A phenylalanine on an exposed β-strand lies at the heart of this site on the Lsr2 family protein from Corynebacterium. The strand offers its backbone for pairing, while the aromatic ring belongs to a nonpolar surface that continues onto a neighbouring helix.

Target sequence: MARREVTQYFDDLDNSLLADGDVNIIDFSIGGVDYTMELGPENKRKFDDAIAPFIAVARRATKRASGRKSTASSGNAARNKRIREWAHENNIAVSERGRISADVVEQFNKATNSRA

Starting binder, a 64-residue minibinder: SNVSISVNPDADGDDDLNLIAAAAIIAGATVLLPAAKNPRTRRLLEEIIDRARDAYDRIKRKLS

Computed backbone of the complex, before any changes:
């Protein structure tokens, strides 16, 4: 008889068992220290409601400061760096500057399953 | 769905956005505190709040 491992997720606050579609992960990073929590839908909703005003202000601040240019530079820069490093390790030609082609991004996503 | 909030008071970055991120962490962790049923999770949330508050204050001083 074969051994089988089953992974179950629980809400970190109230210990309720979570169905596969109900697992919501929250990550905090403060001064280089990382924290992670797994929450069910009700606790995730409370969290989302609490942070919503700050997200809204952050969107306005980003728009005012950069006029939308920063969305490409802050998030894309980190992602693009990882993609270029991966491409180099795998002998895939990629530009050192500017936009990475959709073909390269797709290869990266498939190889790393980064959507998960 | 996943949410990730990051703040580092010592790193170069947009200090206005880092202030907002720190405040969001404080607000989010505070709202979850009453739901924490075990002492370890409660202490973890309190630690997060304390560290986020410290980060907020440090960034605020940088901007003053």
């Amino acid at each position: 008889m074969a051994r089988r491992e089953v992974t179950q997720y629980f809400d970190d606050l109230d210990n309720s068992l979570l169905a596969d579609g109900d697992v919501n992960i929250i990550d905090f990073s403060i001064g280089g220290v990382d924290y992670t929590m797994e929450l069910g839908p009700e606790n995730k909703r409370k969290f989302d409601d609490a942070i919503a005003p700050f997200i809204a202000v952050a969107r306005r601040a980003t728009k005012r400061a950069s006029g939308r240019k920063s969305t490409a530079s802050s998030g894309n820069a980190a992602r693009n760096k990882r993609i270029r490093e991966w491409a180099h390790e795998n002998n895939i030609a990629v530009s050192e500057r500017g936009r990475i082609s959709a073909d390269v991004v797709e290869q990266f996503n498939k190889a790393t399953n980064s959507r998960a | 769905s996943n949410v990730s909030i990051s703040v580092n008071p010592d790193a170069d970055g947009d200090d206005d956005l880092n202030l907002i991120a720190a405040a969001a962490i404080i607000a989010g962790a505070t709202v979850l505190l009453p739901a924490a049923k075990n002492p370890r999770t409660r202490r973890l949330l309190e630690e997060i709040i304390d560290r986020a508050r410290d980060a907020y204050d440090r960034i605020k001083r940088k901007l003053s």

At the outset, the binder's strand paired with target residues I25 to G31. Its first helix covered target F28, F47 and F54, and its second lay against target Y35 and M37. All structures and binding effects described here were computed, not measured. Each variant was made from the best design so far, the incumbent, and compared with it. Mutations always refer to the binder.

N2→Q + A23→G + G28→A gave a predicted gain and became the incumbent. The new methyl group at position 28 packed against target F28 and F47, where glycine had made little contact. The longer Q2 lay on target I25 and hydrogen-bonded to D27, while G23 largely withdrew from target F54. Better nonpolar filling and the added hydrogen bond may both have helped.

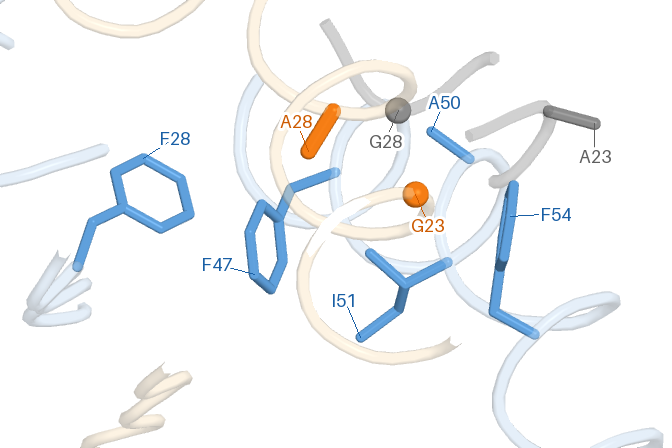
G28→A and A23→G near target F28, F47 and F54, with old side chains gray, new ones orange and target residues blue. Dashes in these pictures mark polar contacts in a single prediction; the description keeps to bonds found in a majority of the models.

A24→R + L32→I + A35→R brought a predicted loss. R35 formed a salt bridge with target E42 and a hydrogen bond with N43, but sat near the like charge of K46. R24 added contact with target I51, whereas I32 kept target L13 and lost F47. The new contacts may not have offset the repulsion and poorer aromatic packing.

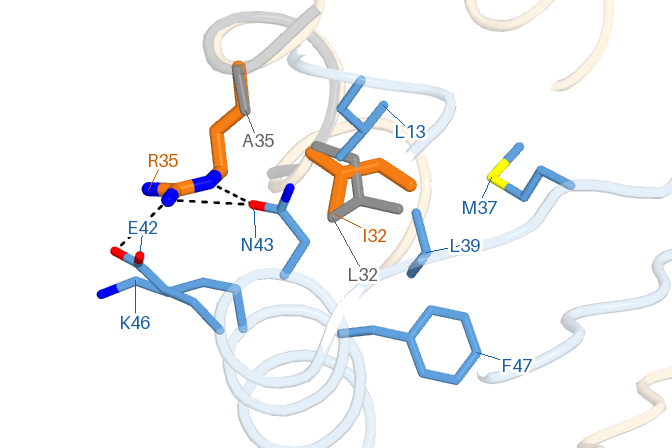
A35→R and L32→I beside target L13, E42, N43, K46 and F47.

With V7→Q + I25→V + A36→S, the predicted loss was large. Q7 preserved the strand pairing but gave up valine's packing on target I30, and the shorter V25 no longer reached target F28. S36, like alanine, only grazed target L13. Thinner nonpolar cover over the target strand was a plausible cause.

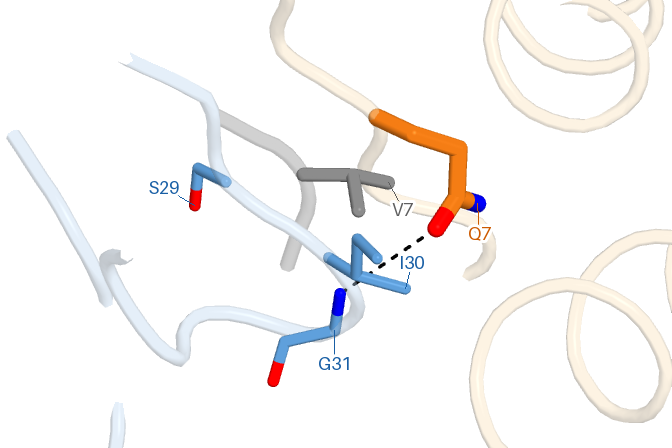
V7→Q alongside target S29, I30 and G31.

G23→S + N38→T + E47→D registered a predicted loss. S23 restored contact with target F54, but T38 lost asparagine's light touch on the target loop around L13, and binder T41 lost its hydrogen bond to the D12 backbone. D47 still hydrogen-bonded to target Y35 but, being a methylene shorter, no longer packed against it.

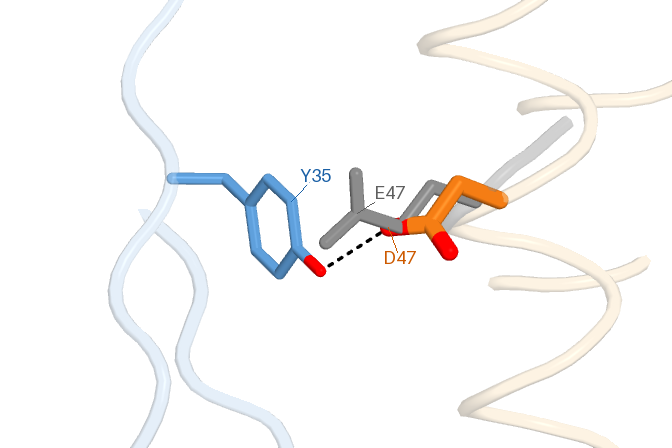
E47→D next to target Y35.

A large predicted loss followed S1→K + P9→L + A35→V. The binder's strand slid out of register: K1 bonded to the backbone of target G21 instead of V23 and I25, and L9 paired with target S29. V35 remained on target L13, but binder V3 lost both D27 and F47 of the target. A strand can evidently find new backbone partners at the expense of its side-chain fit.

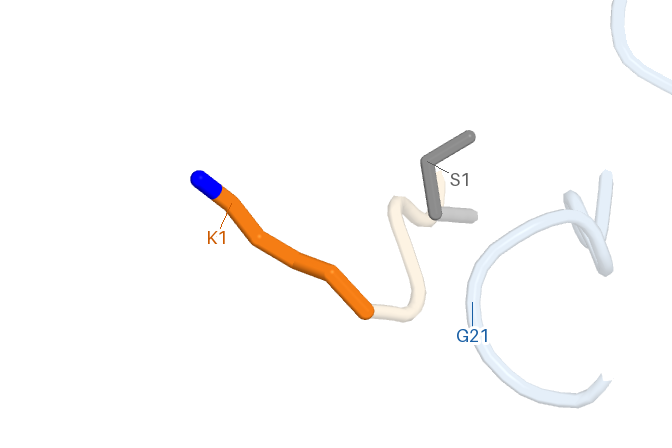
S1→K near target G21, with the old binder laid onto the new pose.

S4→R + P9→M produced a predicted gain and was carried forward. Serine had hydrogen-bonded to target D27; arginine lay along that residue and reached target D34 to form a salt bridge. M9 packed on target G31, which proline had only brushed. A long cation suits this acidic patch, although its contribution could not be separated from methionine's.

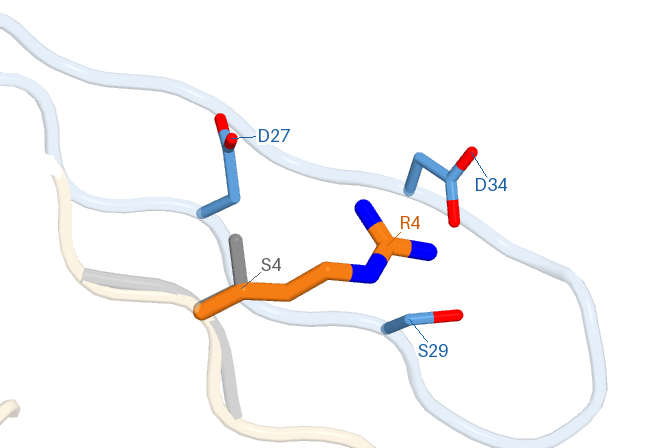
S4→R with target D27, S29 and D34.

For A11→S + P34→E + E47→W, the result was a predicted gain, making it the new incumbent. W47 both packed on and hydrogen-bonded to target Y35, as glutamate had, but offered a broad aromatic surface. Positions 11 and 34 had no lasting target contact before or after. Packing elsewhere shifted both ways, so the contacts did not settle which mutation helped.

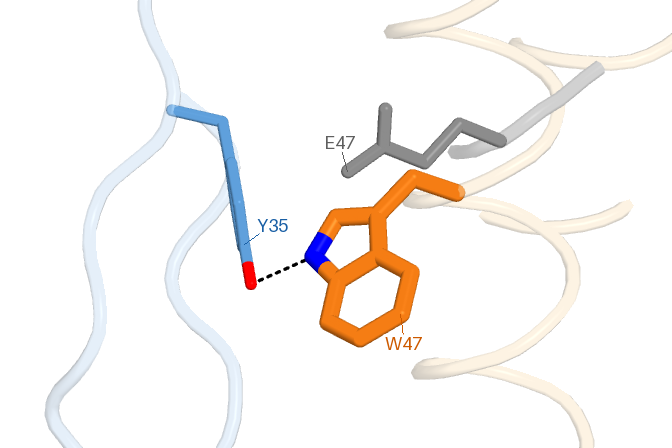
E47→W against target Y35.

D14→L + I20→F + L44→Y led to a predicted loss. L14 found target A72, Y44 packed on target Y35 and bonded to the T36 backbone, and F20 retained isoleucine's partners, target F54, V57 and A58. However, binder A28 lost target F28, and binder A36 and N38 lost their hold on L13. The added bulk may have unsettled the existing fit.

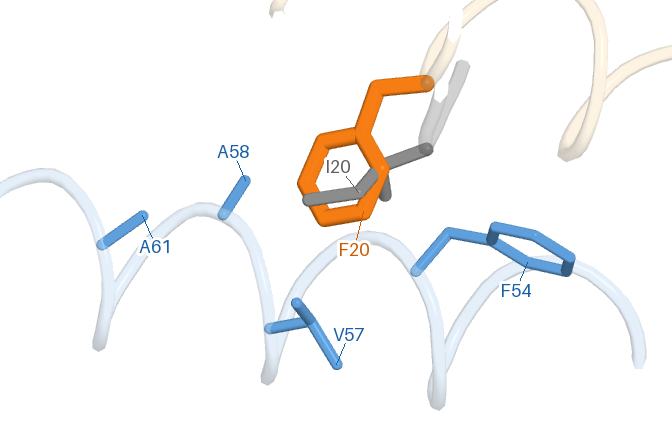
I20→F over target F54, V57, A58 and A61.

Q2→P + V31→L + A52→V incurred a large predicted loss, with no reliable binding pose. In the incumbent, Q2 rested on target I25, V31 packed on K46 and A50, and A52 skimmed I30. Proline lacks a backbone NH and fits strands poorly, while the other mutations added bulk; any could have been responsible.

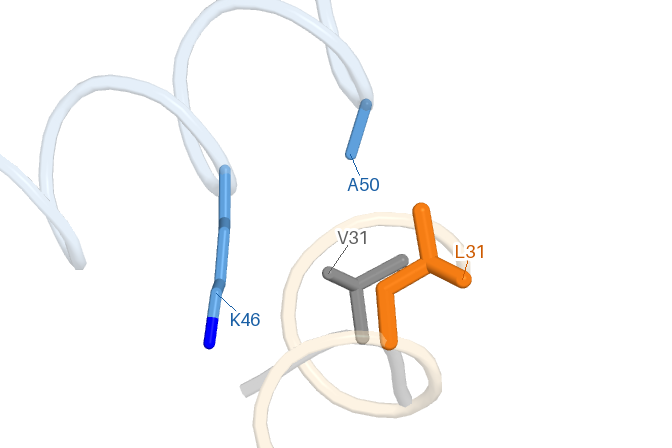
V31→L near target K46 and A50, with the variant laid onto the earlier pose.

S1→A + I20→Y + A52→V likewise gave a large predicted loss and could not be placed with confidence. Alanine removed the hydroxyl of a serine that had hydrogen-bonded to target N24, and tyrosine brought a large, polar-tipped ring to the nonpolar patch at target F54. A52→V, which enlarged a residue near target I30, was never tested alone.

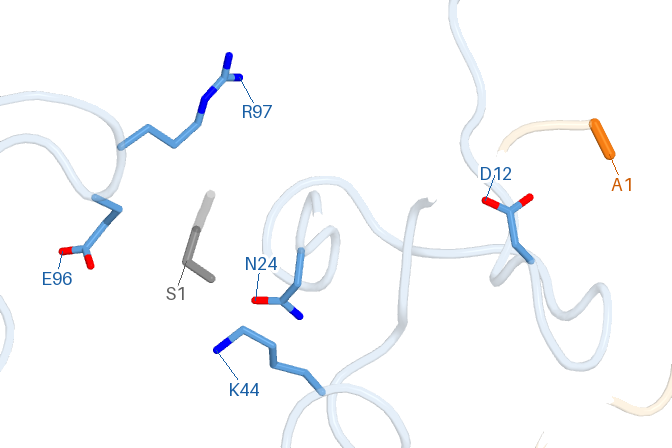
S1→A near target N24 and K44, with the variant laid onto the earlier pose.

The predicted loss for I20→M + A24→F + I25→F was large, and the pose was uncertain. Binder I20 and A24 had shared target F54, while binder I25 covered target F28 and I30. All the replacements were hydrophobic, suggesting that shape and size mattered as well as nonpolar character.

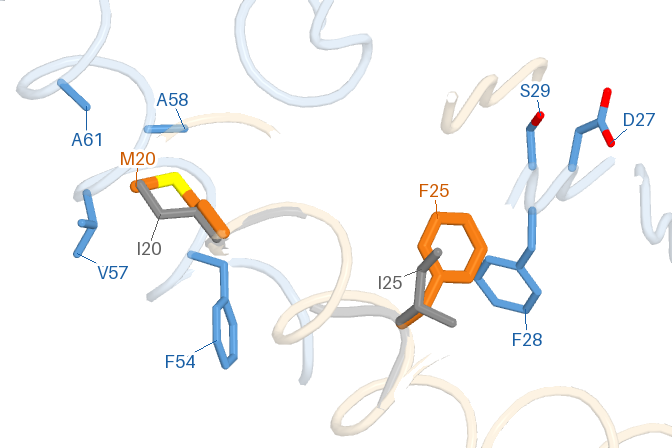
I20→M and I25→F near target F28, F54, V57 and A58, with the variant laid onto the earlier pose.

S1→F + I5→Q caused a large predicted loss, leaving no dependable model of the complex. Besides pairing with the target strand, I5 had packed against target F28, F47 and I51, where a polar amide would probably be poorly satisfied. F1 also removed the serine hydroxyl beside target N24.

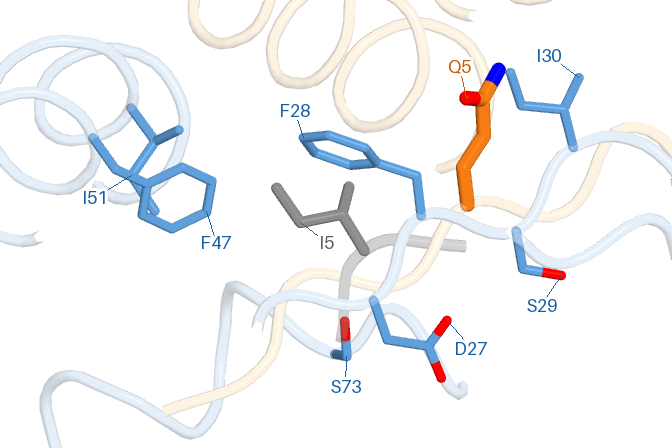
I5→Q among target F28, F47 and I51, with the variant laid onto the earlier pose.

A36→G + I48→T ended in a large predicted loss. Glycine gave up most of alanine's contact with target L13, and the smaller, more polar T48 kept target F28 but lost Y35. Binder I5 and A28 also came away from target F28, suggesting that small side-chain reductions had loosened the wider core.

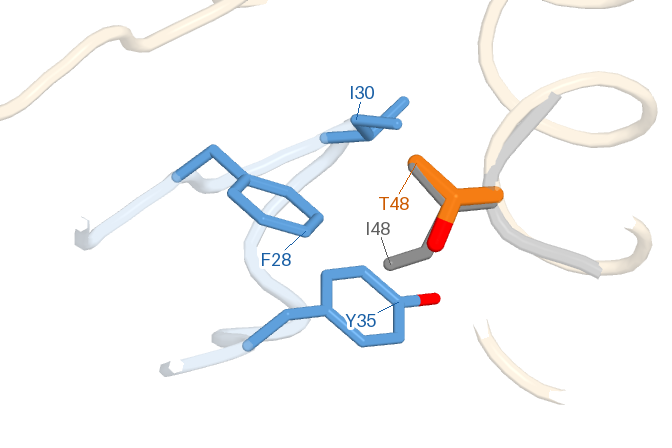
I48→T near target F28, I30 and Y35, with the old binder laid onto the new pose.

From S1→I + M9→Q + A35→H came a large predicted loss. I1 stayed paired with target I25 but lost serine's bonds to V23 and N24. Q9 made only slight contact with target G31, where methionine had packed, and H35 settled against target K46. Weaker anchoring at both ends of the binder strand may have contributed.

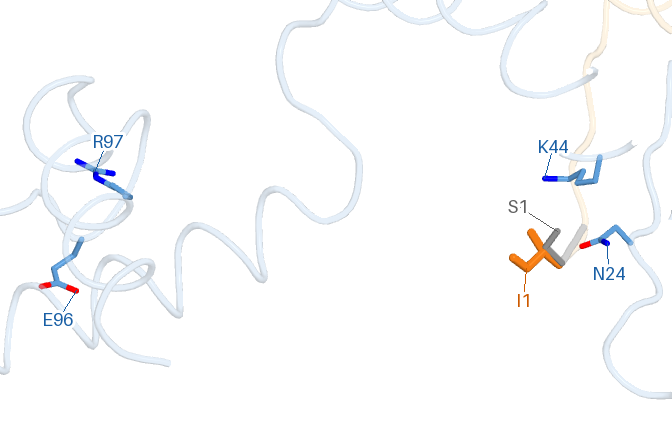
S1→I near target N24 and K44.

I25→Y + A36→M + L45→I showed a large predicted loss, and its placement was doubtful. The original residues had packed on target F28 and I30, on L13, and on M37, respectively. Tyrosine and methionine needed more room, and isoleucine moved a branch closer to the helix backbone, so crowding was one possible explanation.

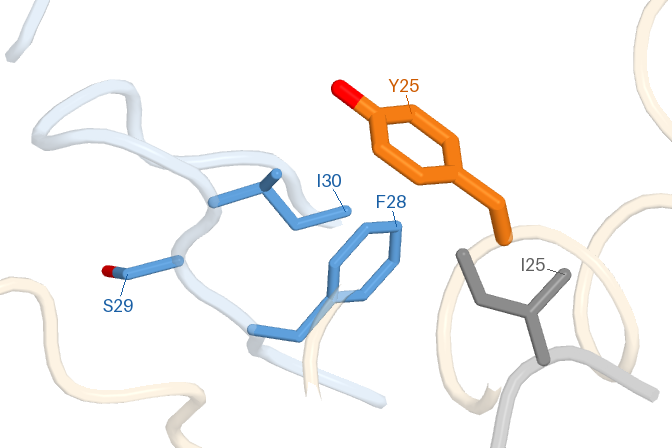
I25→Y beside target F28, S29 and I30.

A35→E + L45→E resulted in a large predicted loss without a credible pose. A35 had lightly touched target L13, N43 and K46, and L45 had packed on target M37. Burying a carboxylate against methionine would probably be costly, whatever attraction E35 might have had for the target lysine.

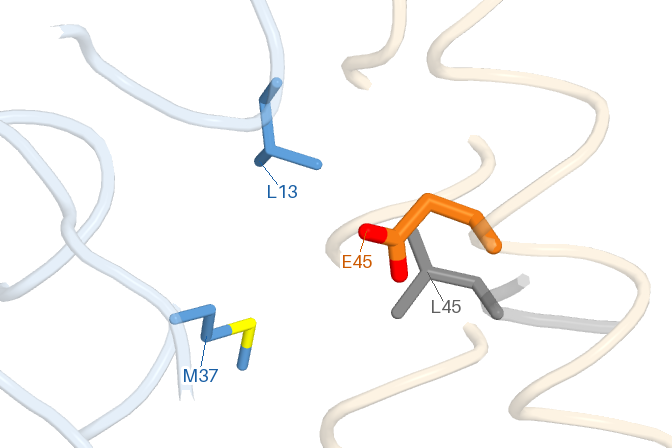
L45→E near target L13 and M37.

After L17→K + L44→I + I48→E, the predicted loss was large and no convincing pose emerged. Charges replaced the nonpolar contacts of L17 with target A58 and of I48 with target F28 and Y35, plausibly at a steep desolvation cost. L44 had been only marginally in touch with target Y35 and M37.

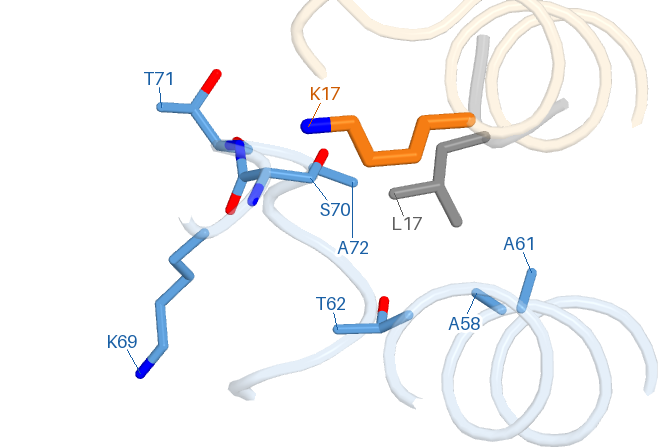
L17→K near target A58, A61 and T62, with the variant laid onto the earlier pose.

V7→W + I20→M + I48→M met with a large predicted loss and an unresolved binding mode. Tryptophan added considerable bulk where V7 paired with target S29 and G31. Flexible methionines replaced the branched isoleucines on target F54 and on F28 and Y35, perhaps fitting those surfaces less snugly.

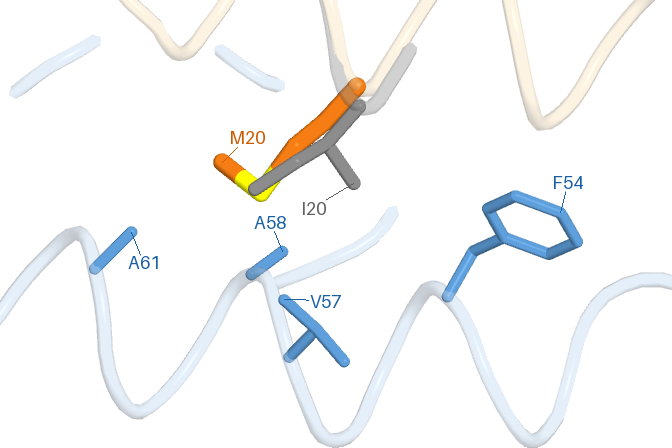
I20→M over target F54, V57 and A58, with the variant laid onto the earlier pose.

The best design overall combined N2→Q + S4→R + P9→M + A11→S + A23→G + G28→A + P34→E + E47→W. It represented a large predicted gain over the start, with a confidently modelled interface.

Final binder sequence: SQVRISVNMDSDGDDDLNLIAAGAIIAAATVLLEAAKNPRTRRLLEWIIDRARDAYDRIKRKLS

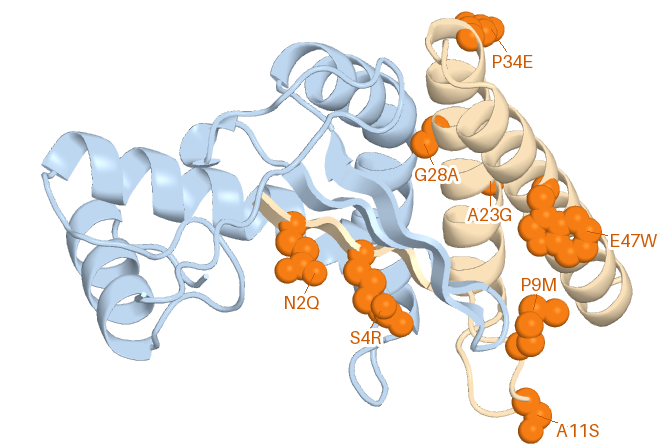
The whole final complex, with the target pale blue, the binder pale orange and side chains that differ from the start as orange spheres.

The predictions favored a binder strand paired in register with target V23 to G31, with serine at position 1 beside target N24, branched nonpolar residues at 3, 5 and 7, and arginine at 4 facing target D27 and D34. Around target F28, they favored isoleucine at binder positions 5, 25 and 48 and alanine at 28. Binder L17, I20 and A24 covered the target's F54 to A58 patch, L32 and A36 met target L13, L45 met M37, and tryptophan at 47 suited target Y35.

Because mutations came in groups, these preferences remained inferences. The predictions disfavored variants that put polar or charged groups on the nonpolar core, enlarged or trimmed its aliphatic residues, or disturbed the strand pairing. The favored designs kept that core and added contacts through a small methyl group within it and longer side chains at its rim.